# Recognition of an iron-sulfur cluster assembly protein by a three-helix minibinder

The binder covered a mixed surface on its target, an iron-sulfur cluster assembly protein: strands bearing hydrophobic side chains, loops with accessible backbone, and neighboring helices.

Target sequence: MFTRLLRPGLQNSARLTTKRLYHPKVIDHYTNPRNVGSLDKKLPNVGTGLVGAPACGDVMKLQIQVDDSGVIENVKFKTFGCGSAIASSSYMTELVRGKTLEDAARIKNTEIAKELSLPPVKLHCSMLAEDAIKAAIKDYQTKRKSTVLH

Starting binder, 65 residues: MSDEEIRRIFEEMLRDAKEMYPELGMSREEMLMGMYEHMFALYMAGQFSDDDYRRLLRLFLRYAQ

Co-folded model of the target and the binder:
Amino acid sequence: MFTRLLRPGLQNSARLTTKRLYHPKVIDHYTNPRNVGSLDKKLPNVGTGLVGAPACGDVMKLQIQVDDSGVIENVKFKTFGCGSAIASSSYMTELVRGKTLEDAARIKNTEIAKELSLPPVKLHCSMLAEDAIKAAIKDYQTKRKSTVLH
Amino acid sequence: MSDEEIRRIFEEMLRDAKEMYPELGMSREEMLMGMYEHMFALYMAGQFSDDDYRRLLRLFLRYAQ
């Protein structure tokens, strides 16, 4: 019963227990997510990656703004999902900011999962973040090719 | 938070969800599940007082039915 599990007293206990079980970095990203928001996807220097995990309902939109040197200068995300999905998105934005597209494309979900100490049942959240950056880079490269031909 | 602020947060959340989920070919049921998990995650993160969360959840449940 959803209402029973959502009662404030029980929820407060769950929140305290959760904080004791997770590493400080997960708690930090979970409670203070970085780079939440969006960029104008119509801009030629913005790549947008929108990915989702059917059956669980997690979705992630990651947007990168790339400078003339091929470096990611700005990153924004919006996510629907659990705390691990929020933390994975938030950490991914910090990993890719300041990196070249080549370096950002090499980031693996295992790096995210290890840093955040994600339990096995939450590993899909780190996989979704990897998929999001790859989709964002692909979108940017497609737009860049079109702009150069123009 | 005021009732107007809570309503604005829910409407923004719903607008974002209605934009993102259909583009991915995901169902209404998947959208509602993701929205619910997200609201609970924000509550657990301390973004809402108990009263704020209760009012947000009431708006969600009304929409979901």

The binder's first helix lay across target L50, V59 and F80, its second ran from target P54 toward Y30 and R15, and its third met target L6. All structures and effects described here were predicted by computation, and none was tested experimentally. Each mutant was made from the best binder so far, the incumbent, and compared with it.

## E30D and Y53L

I'd call this pair neutral for predicted binding. In helix 2, the shorter aspartate only grazed target P54, where glutamate had rested, and in helix 3, leucine gave up a faint contact with target Q11. Those contacts apparently mattered little, and the starting design remained the incumbent.

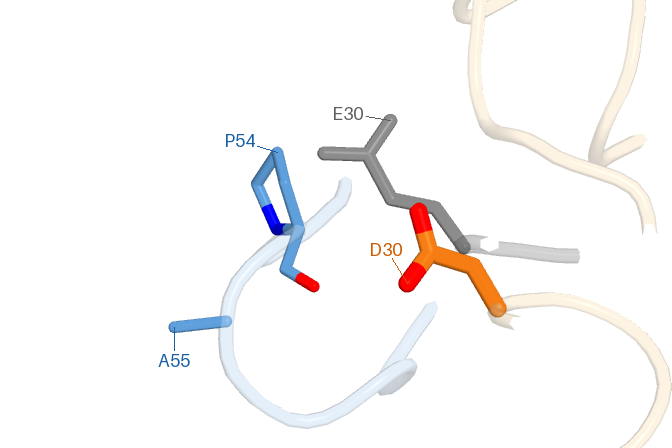
E30D beside target P54 and A55, with the old side chain gray, the new one orange and target residues blue. Only one of the repeated predictions is pictured each time, with dashes for its possible hydrogen bonds; the text goes by what most predictions agree on, which may be fewer bonds.

## L24E

Relative to the incumbent, L24E was predicted to be detrimental to binding. This helix 1 leucine had covered target L50, V51 and V59, whereas glutamate left V59 and reached G52. A charge was probably ill suited to so hydrophobic a patch, and leucine stayed.

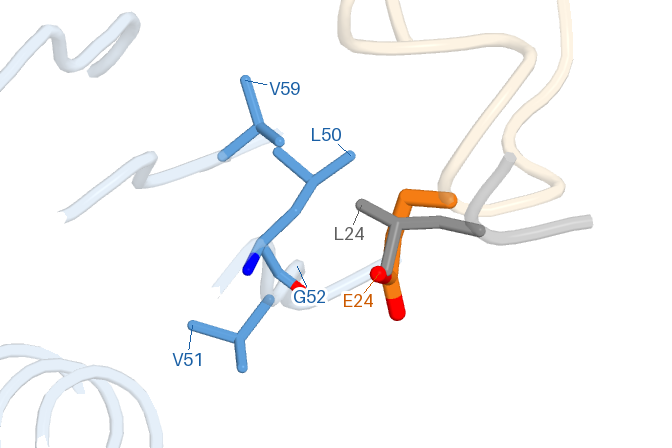
L24E with target L50, V51, G52 and V59.

## H38T and A41T

Introduced into helix 2, these swaps improved the modelled affinity. Binder T38 stayed against target F80 but hydrogen-bonded to the backbone of G81, where histidine had used T79. Binder T41 leaned on target Y30, replacing alanine's backbone hydrogen bond to that residue and its contact with C82. Threonine, compact and partly polar, may suit a close approach to backbone. The pair became the incumbent.

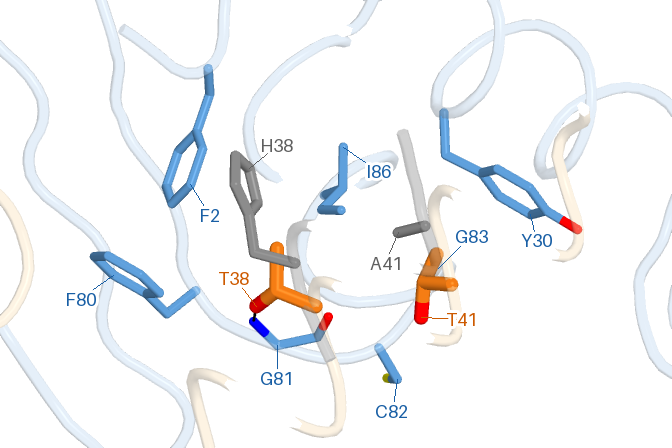
H38T and A41T with target Y30, F80, G81 and C82.

## T38Q and Q47I

After these swaps, the computed interface was much less stable. Glutamine moved the hydrogen bond from target G81 back to T79, and isoleucine, in the loop after helix 2, lost a light touch on target T31. New salt bridges from helix 1 did not compensate. Either swap could have been responsible, and neither was kept.

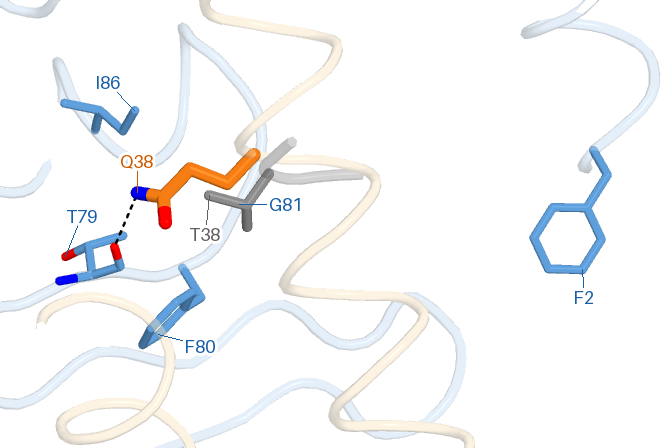
T38Q with target T79, F80 and G81.

## T41A

In a word, the prediction for T41A was neutral. Alanine touched target C82 where threonine had touched Y30. Since this mutant differed from the start only by H38T, that swap probably supplied most of the earlier gain. The incumbent kept both threonines.

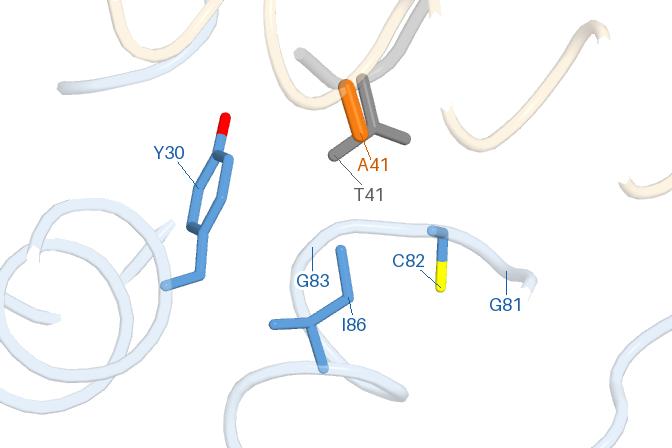
T41A with target Y30, C82 and I86.

## Q47H

With Q47H, predicted binding moved upward. The loop glutamine, hydrogen-bonded to the backbone of target T31 at the start, only brushed it in the incumbent. Histidine restored the bond, perhaps because its ring presents a polar group with less flexibility, and binder T41 also reached target I86. This mutant became the incumbent.

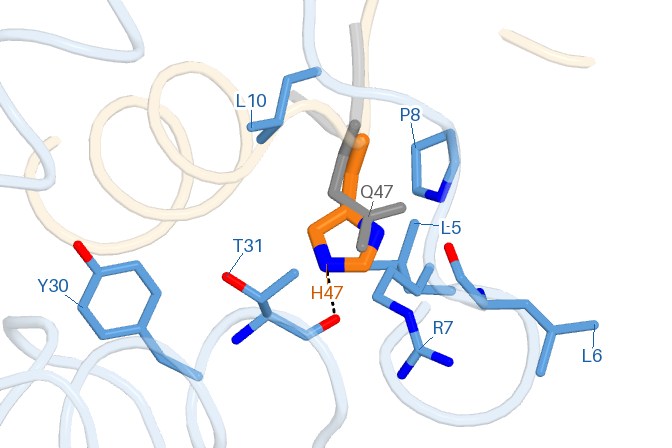
Q47H with target residues including Y30 and T31.

## E12Y and Y21M

I'd call these helix 1 swaps a heavy loser for predicted binding. Methionine preserved binder Y21's contacts with target V59 and F80 but, having no hydroxyl, lost its hydrogen bond to the G57 backbone. Position 12 lost only a glancing contact with target K78. The binder also shifted, breaking the bond from its H47 to target T31. Y21M was the likelier cause, though not isolated, and both swaps were dropped.

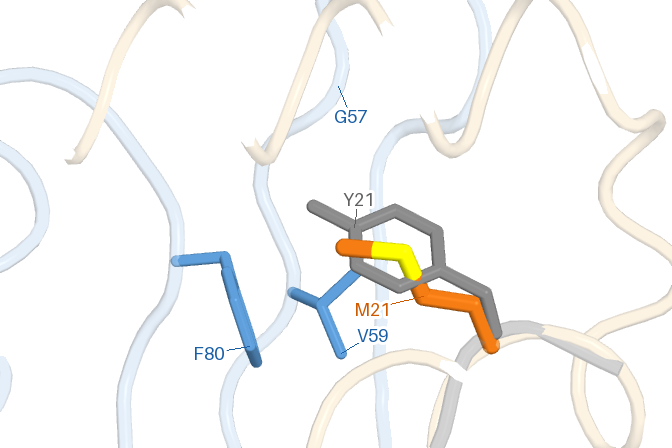
Y21M with target G57, V59 and F80.

## A17L and E30R

Against the incumbent, this pair was expected to be strongly detrimental to binding. Leucine in helix 1 still met target F80, but binder Y21 and M35 lost touch with that ring, which suggested crowding. Arginine exchanged glutamate's packing against target P54 for a hydrogen bond to its backbone. The two effects could not be separated, and the incumbent stood.

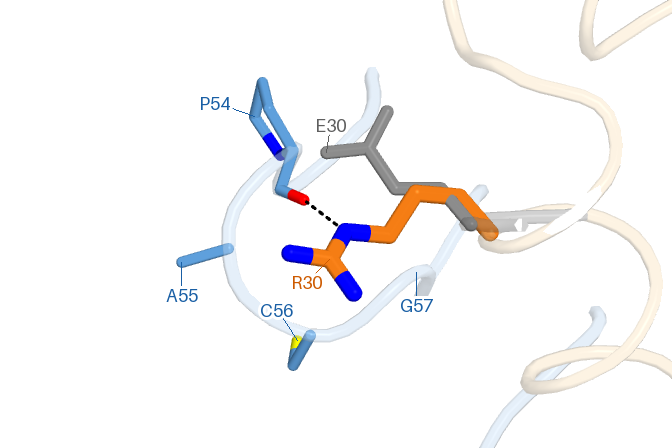
E30R with target P54, A55, C56 and G57.

## Y43D and G46M

Introduced together, these swaps conserved the predicted affinity. Late in helix 2, tyrosine's packing and backbone hydrogen bond with target R15 gave way to an aspartate salt bridge, possibly an even trade. Loop position 46 made no lasting contact with the target before or after. Neither swap was adopted.

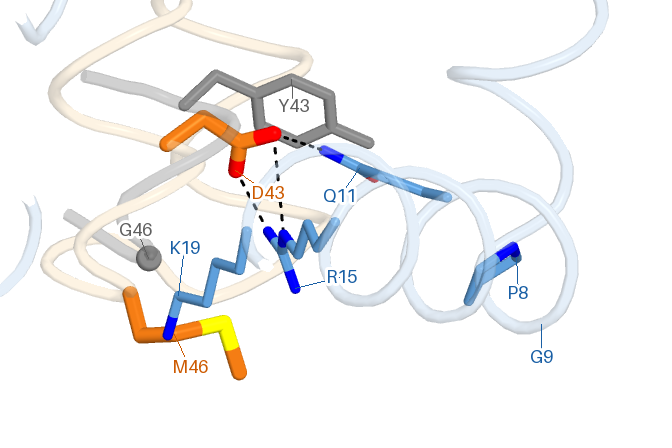
Y43D and G46M with target Q11, R15 and K19.

## E12L and L24Y

The modelled interface was less stable after these swaps. Tyrosine hydrogen-bonded to the backbone of target G52 but surrendered leucine's contact with V59, while position 12 skimmed target L5 instead of K78. Elsewhere, target R15 lost its packing with binder Y43 and its salt bridge with binder D50. The losses may have outweighed the new bond, and the mutant was set aside.

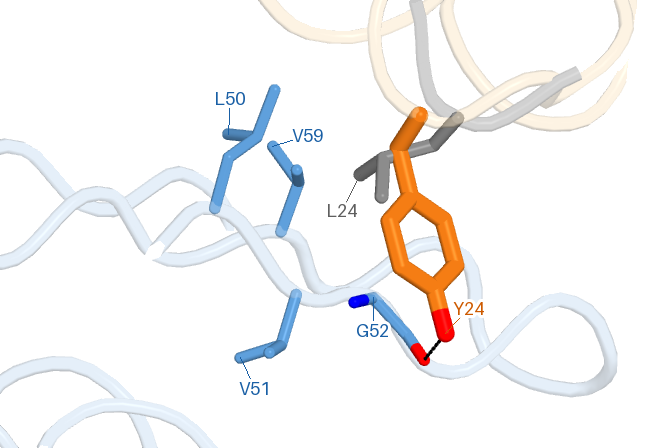
L24Y with target L50, V51, G52 and V59.

## E23Q and Y43W

Summed up in a word, this pair's predicted binding was better. Glutamine in helix 1 lay against target L50, as glutamate had. Tryptophan retained tyrosine's interactions with target R15 and extended over Q11 and N12, while binder F40 and M44 gained target T18 and Y22, respectively. The broader ring offered one explanation, although removing a charge beside L50 may also have helped. Both swaps entered the incumbent.

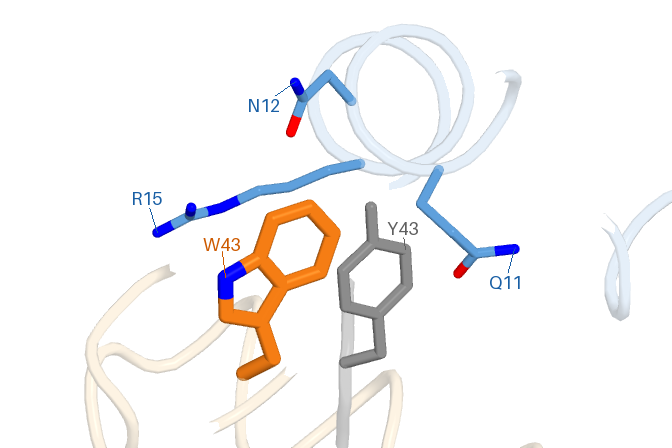
Y43W with target Q11, N12 and R15.

## L24M and E30M

For these swaps, the direction of computed binding was downward. Binder M24 kept leucine's partners and added target G52, so its contacts did not explain the decline. Binder M30 stayed on target P54 but lost a hydrogen bond that glutamate by then made to the A55 backbone, and binder M33 left target C56. A looser hold on that loop was a possible cause. Neither swap was retained.

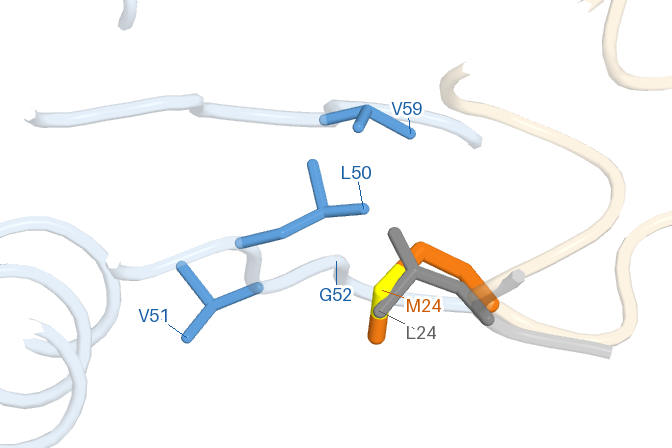
L24M with target L50, V51, G52 and V59.

## H47V and L61I

I'd call this mutant a loser for predicted binding, by a wide margin. Valine, with no polar side-chain group, lost histidine's hydrogen bond to target T31, while isoleucine in helix 3 maintained leucine's contact with target L6. Binder T38 and F40 also lost packing. Suspicion fell mainly on H47V, given the earlier benefit of Q47H alone, and the incumbent was unchanged.

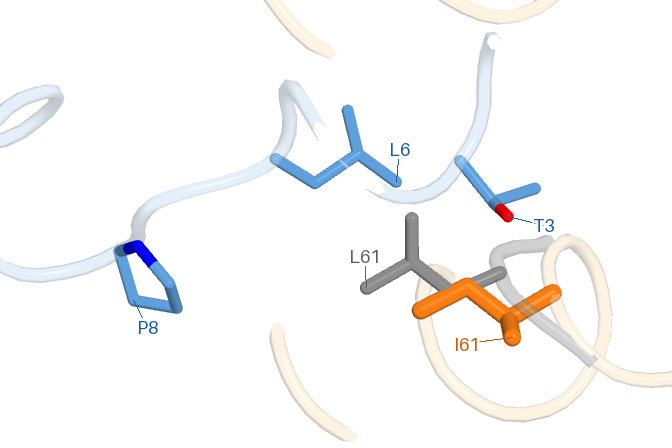
L61I with target T3, L6 and P8.

## L24P and L61M

Compared with the incumbent, this pair was predicted to harm binding. Proline abandoned target L50, V51 and V59 for a marginal contact with P54; lacking an amide hydrogen, it may also have disturbed the end of helix 1. Position 61 moved from target L6 to F2. Both swaps were discarded.

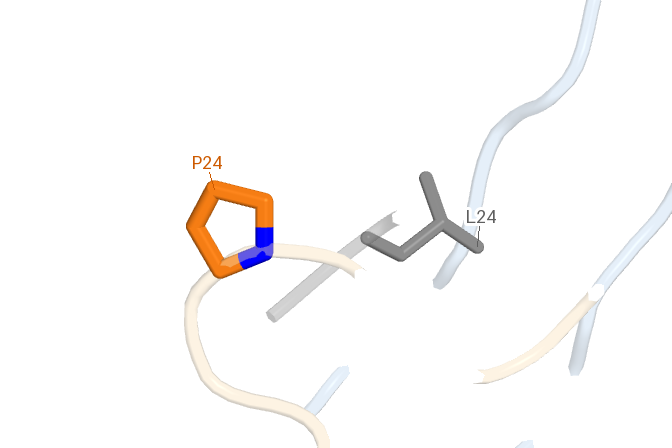
L24P, with the old binder laid onto the new pose and no target residue near enough to be drawn.

## M44Y

Introduced alone, M44Y severely compromised the modelled affinity. The helix 2 methionine had nestled among target R15, T18, K19, Y22 and Y30, of which tyrosine reached only K19. A flexible chain could presumably follow a recess that a rigid ring could not. Methionine stayed.

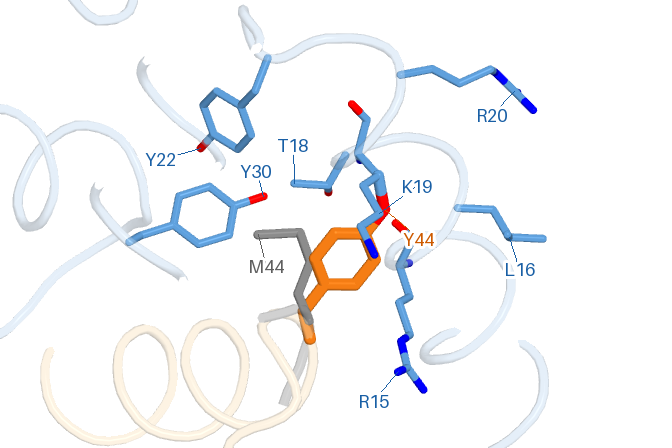
M44Y with target R15, T18, K19, Y22 and Y30.

## Y21L and W43D

The interface after these swaps was predicted to be far less stable. Leucine, like methionine before it, held target V59 and F80 but lost the G57 hydrogen bond. Aspartate replaced tryptophan's broad coverage with a salt bridge to target R15. Aspartate had been tolerated earlier, but in place of tyrosine, so both swaps may have contributed. Neither was carried forward.

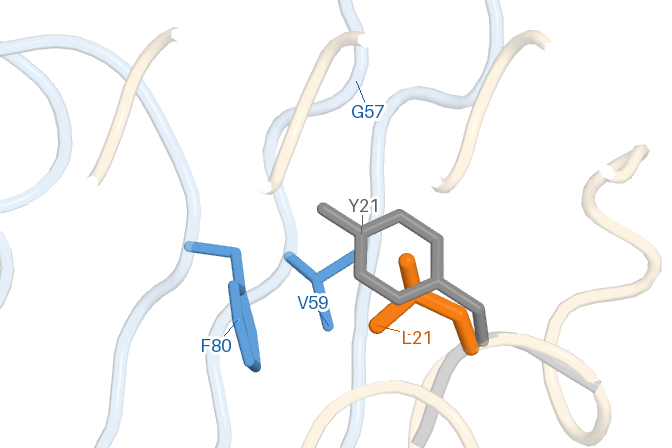
Y21L with target G57, V59 and F80.

## A45N

In a word, A45N was worse for predicted binding, and greatly so. At the end of helix 2, asparagine kept alanine's contacts with target Y30 and T31 and even hydrogen-bonded to the Y30 backbone. However, binder F40 lost target A14 and T18, and binder T41 lost target I86. Extra bulk may have unseated the helix, and alanine was retained.

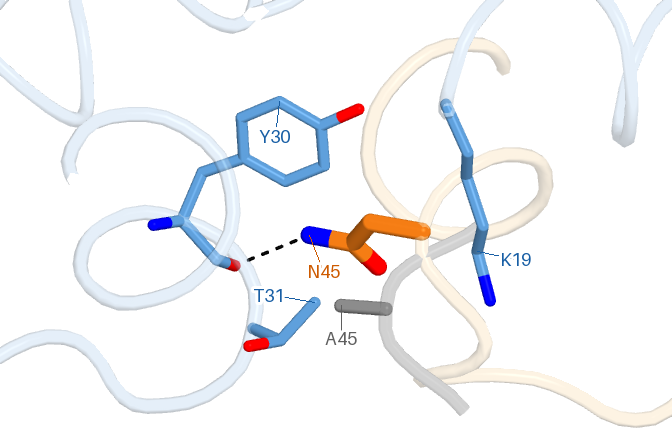
A45N with target K19, Y30 and T31.

## A45I

A45I sent computed binding sharply downward. Isoleucine touched target Y30 but no longer T31, and along helix 2, binder E30, M33 and T38 lost interactions with target A55, C56 and F80, respectively. With polar and nonpolar replacements both costly, size seemed the likely constraint. The incumbent stood.

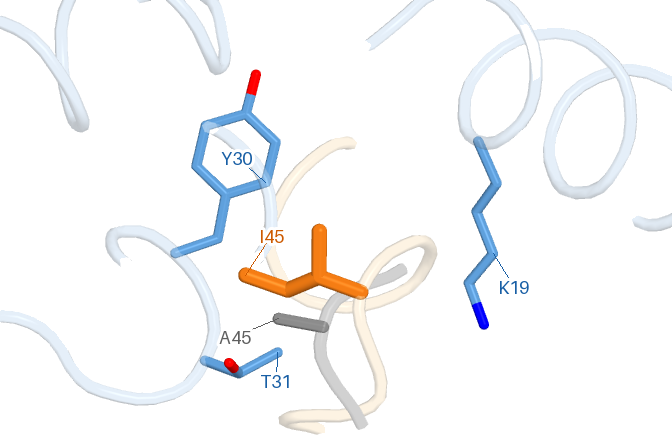
A45I with target K19, Y30 and T31.

## The binder with E23Q, H38T, A41T, Y43W and Q47H

The best design carried these five swaps. It was predicted to bind far better than the start, and its interface was modelled with confidence.

Final sequence: MSDEEIRRIFEEMLRDAKEMYPQLGMSREEMLMGMYETMFTLWMAGHFSDDDYRRLLRLFLRYAQ

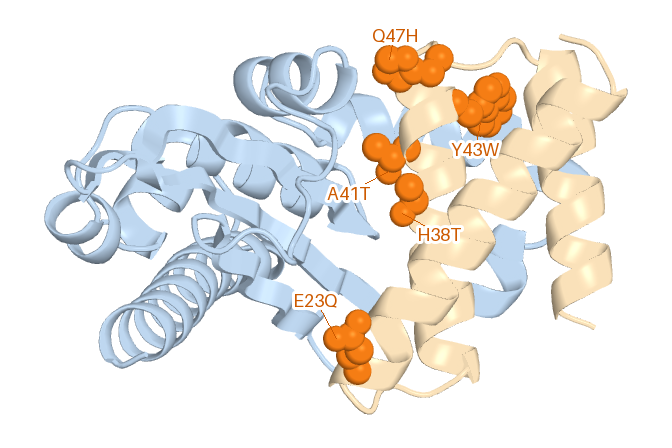
The whole final complex, with the target pale blue, the binder pale orange and side chains that differ from the start as orange spheres.

## What the target wanted

Over the strands, the predictions favored a close hydrophobic fit. Binder M13, A17, M20, Y21 and M35 surrounded target F80, with Y21 also hydrogen-bonding to target G57. Binder L24 covered target L50, V51 and V59, and every mutant replacing it fared worse, though only glutamate was tried alone.

Where the target offered backbone, the predictions favored well-placed polar side chains on the binder: threonine at 38 for target G81, histidine at 47 for target T31 and, less certainly, glutamate at 30 for target A55. Against the target's helices, they favored flexible methionine at binder position 44 and small alanine at 45, along with tryptophan at 43, whose benefit was seen only together with glutamine at 23. Binder position 41 accepted alanine or threonine.

The clearest things to avoid in the binder were added bulk at 45, tyrosine at 44 and a negative charge at 24. Paired swaps also argued against enlarging A17 or putting aliphatic side chains at 21 and 47. A new hydrogen bond or salt bridge did not ensure better predicted binding, particularly when packing was lost elsewhere.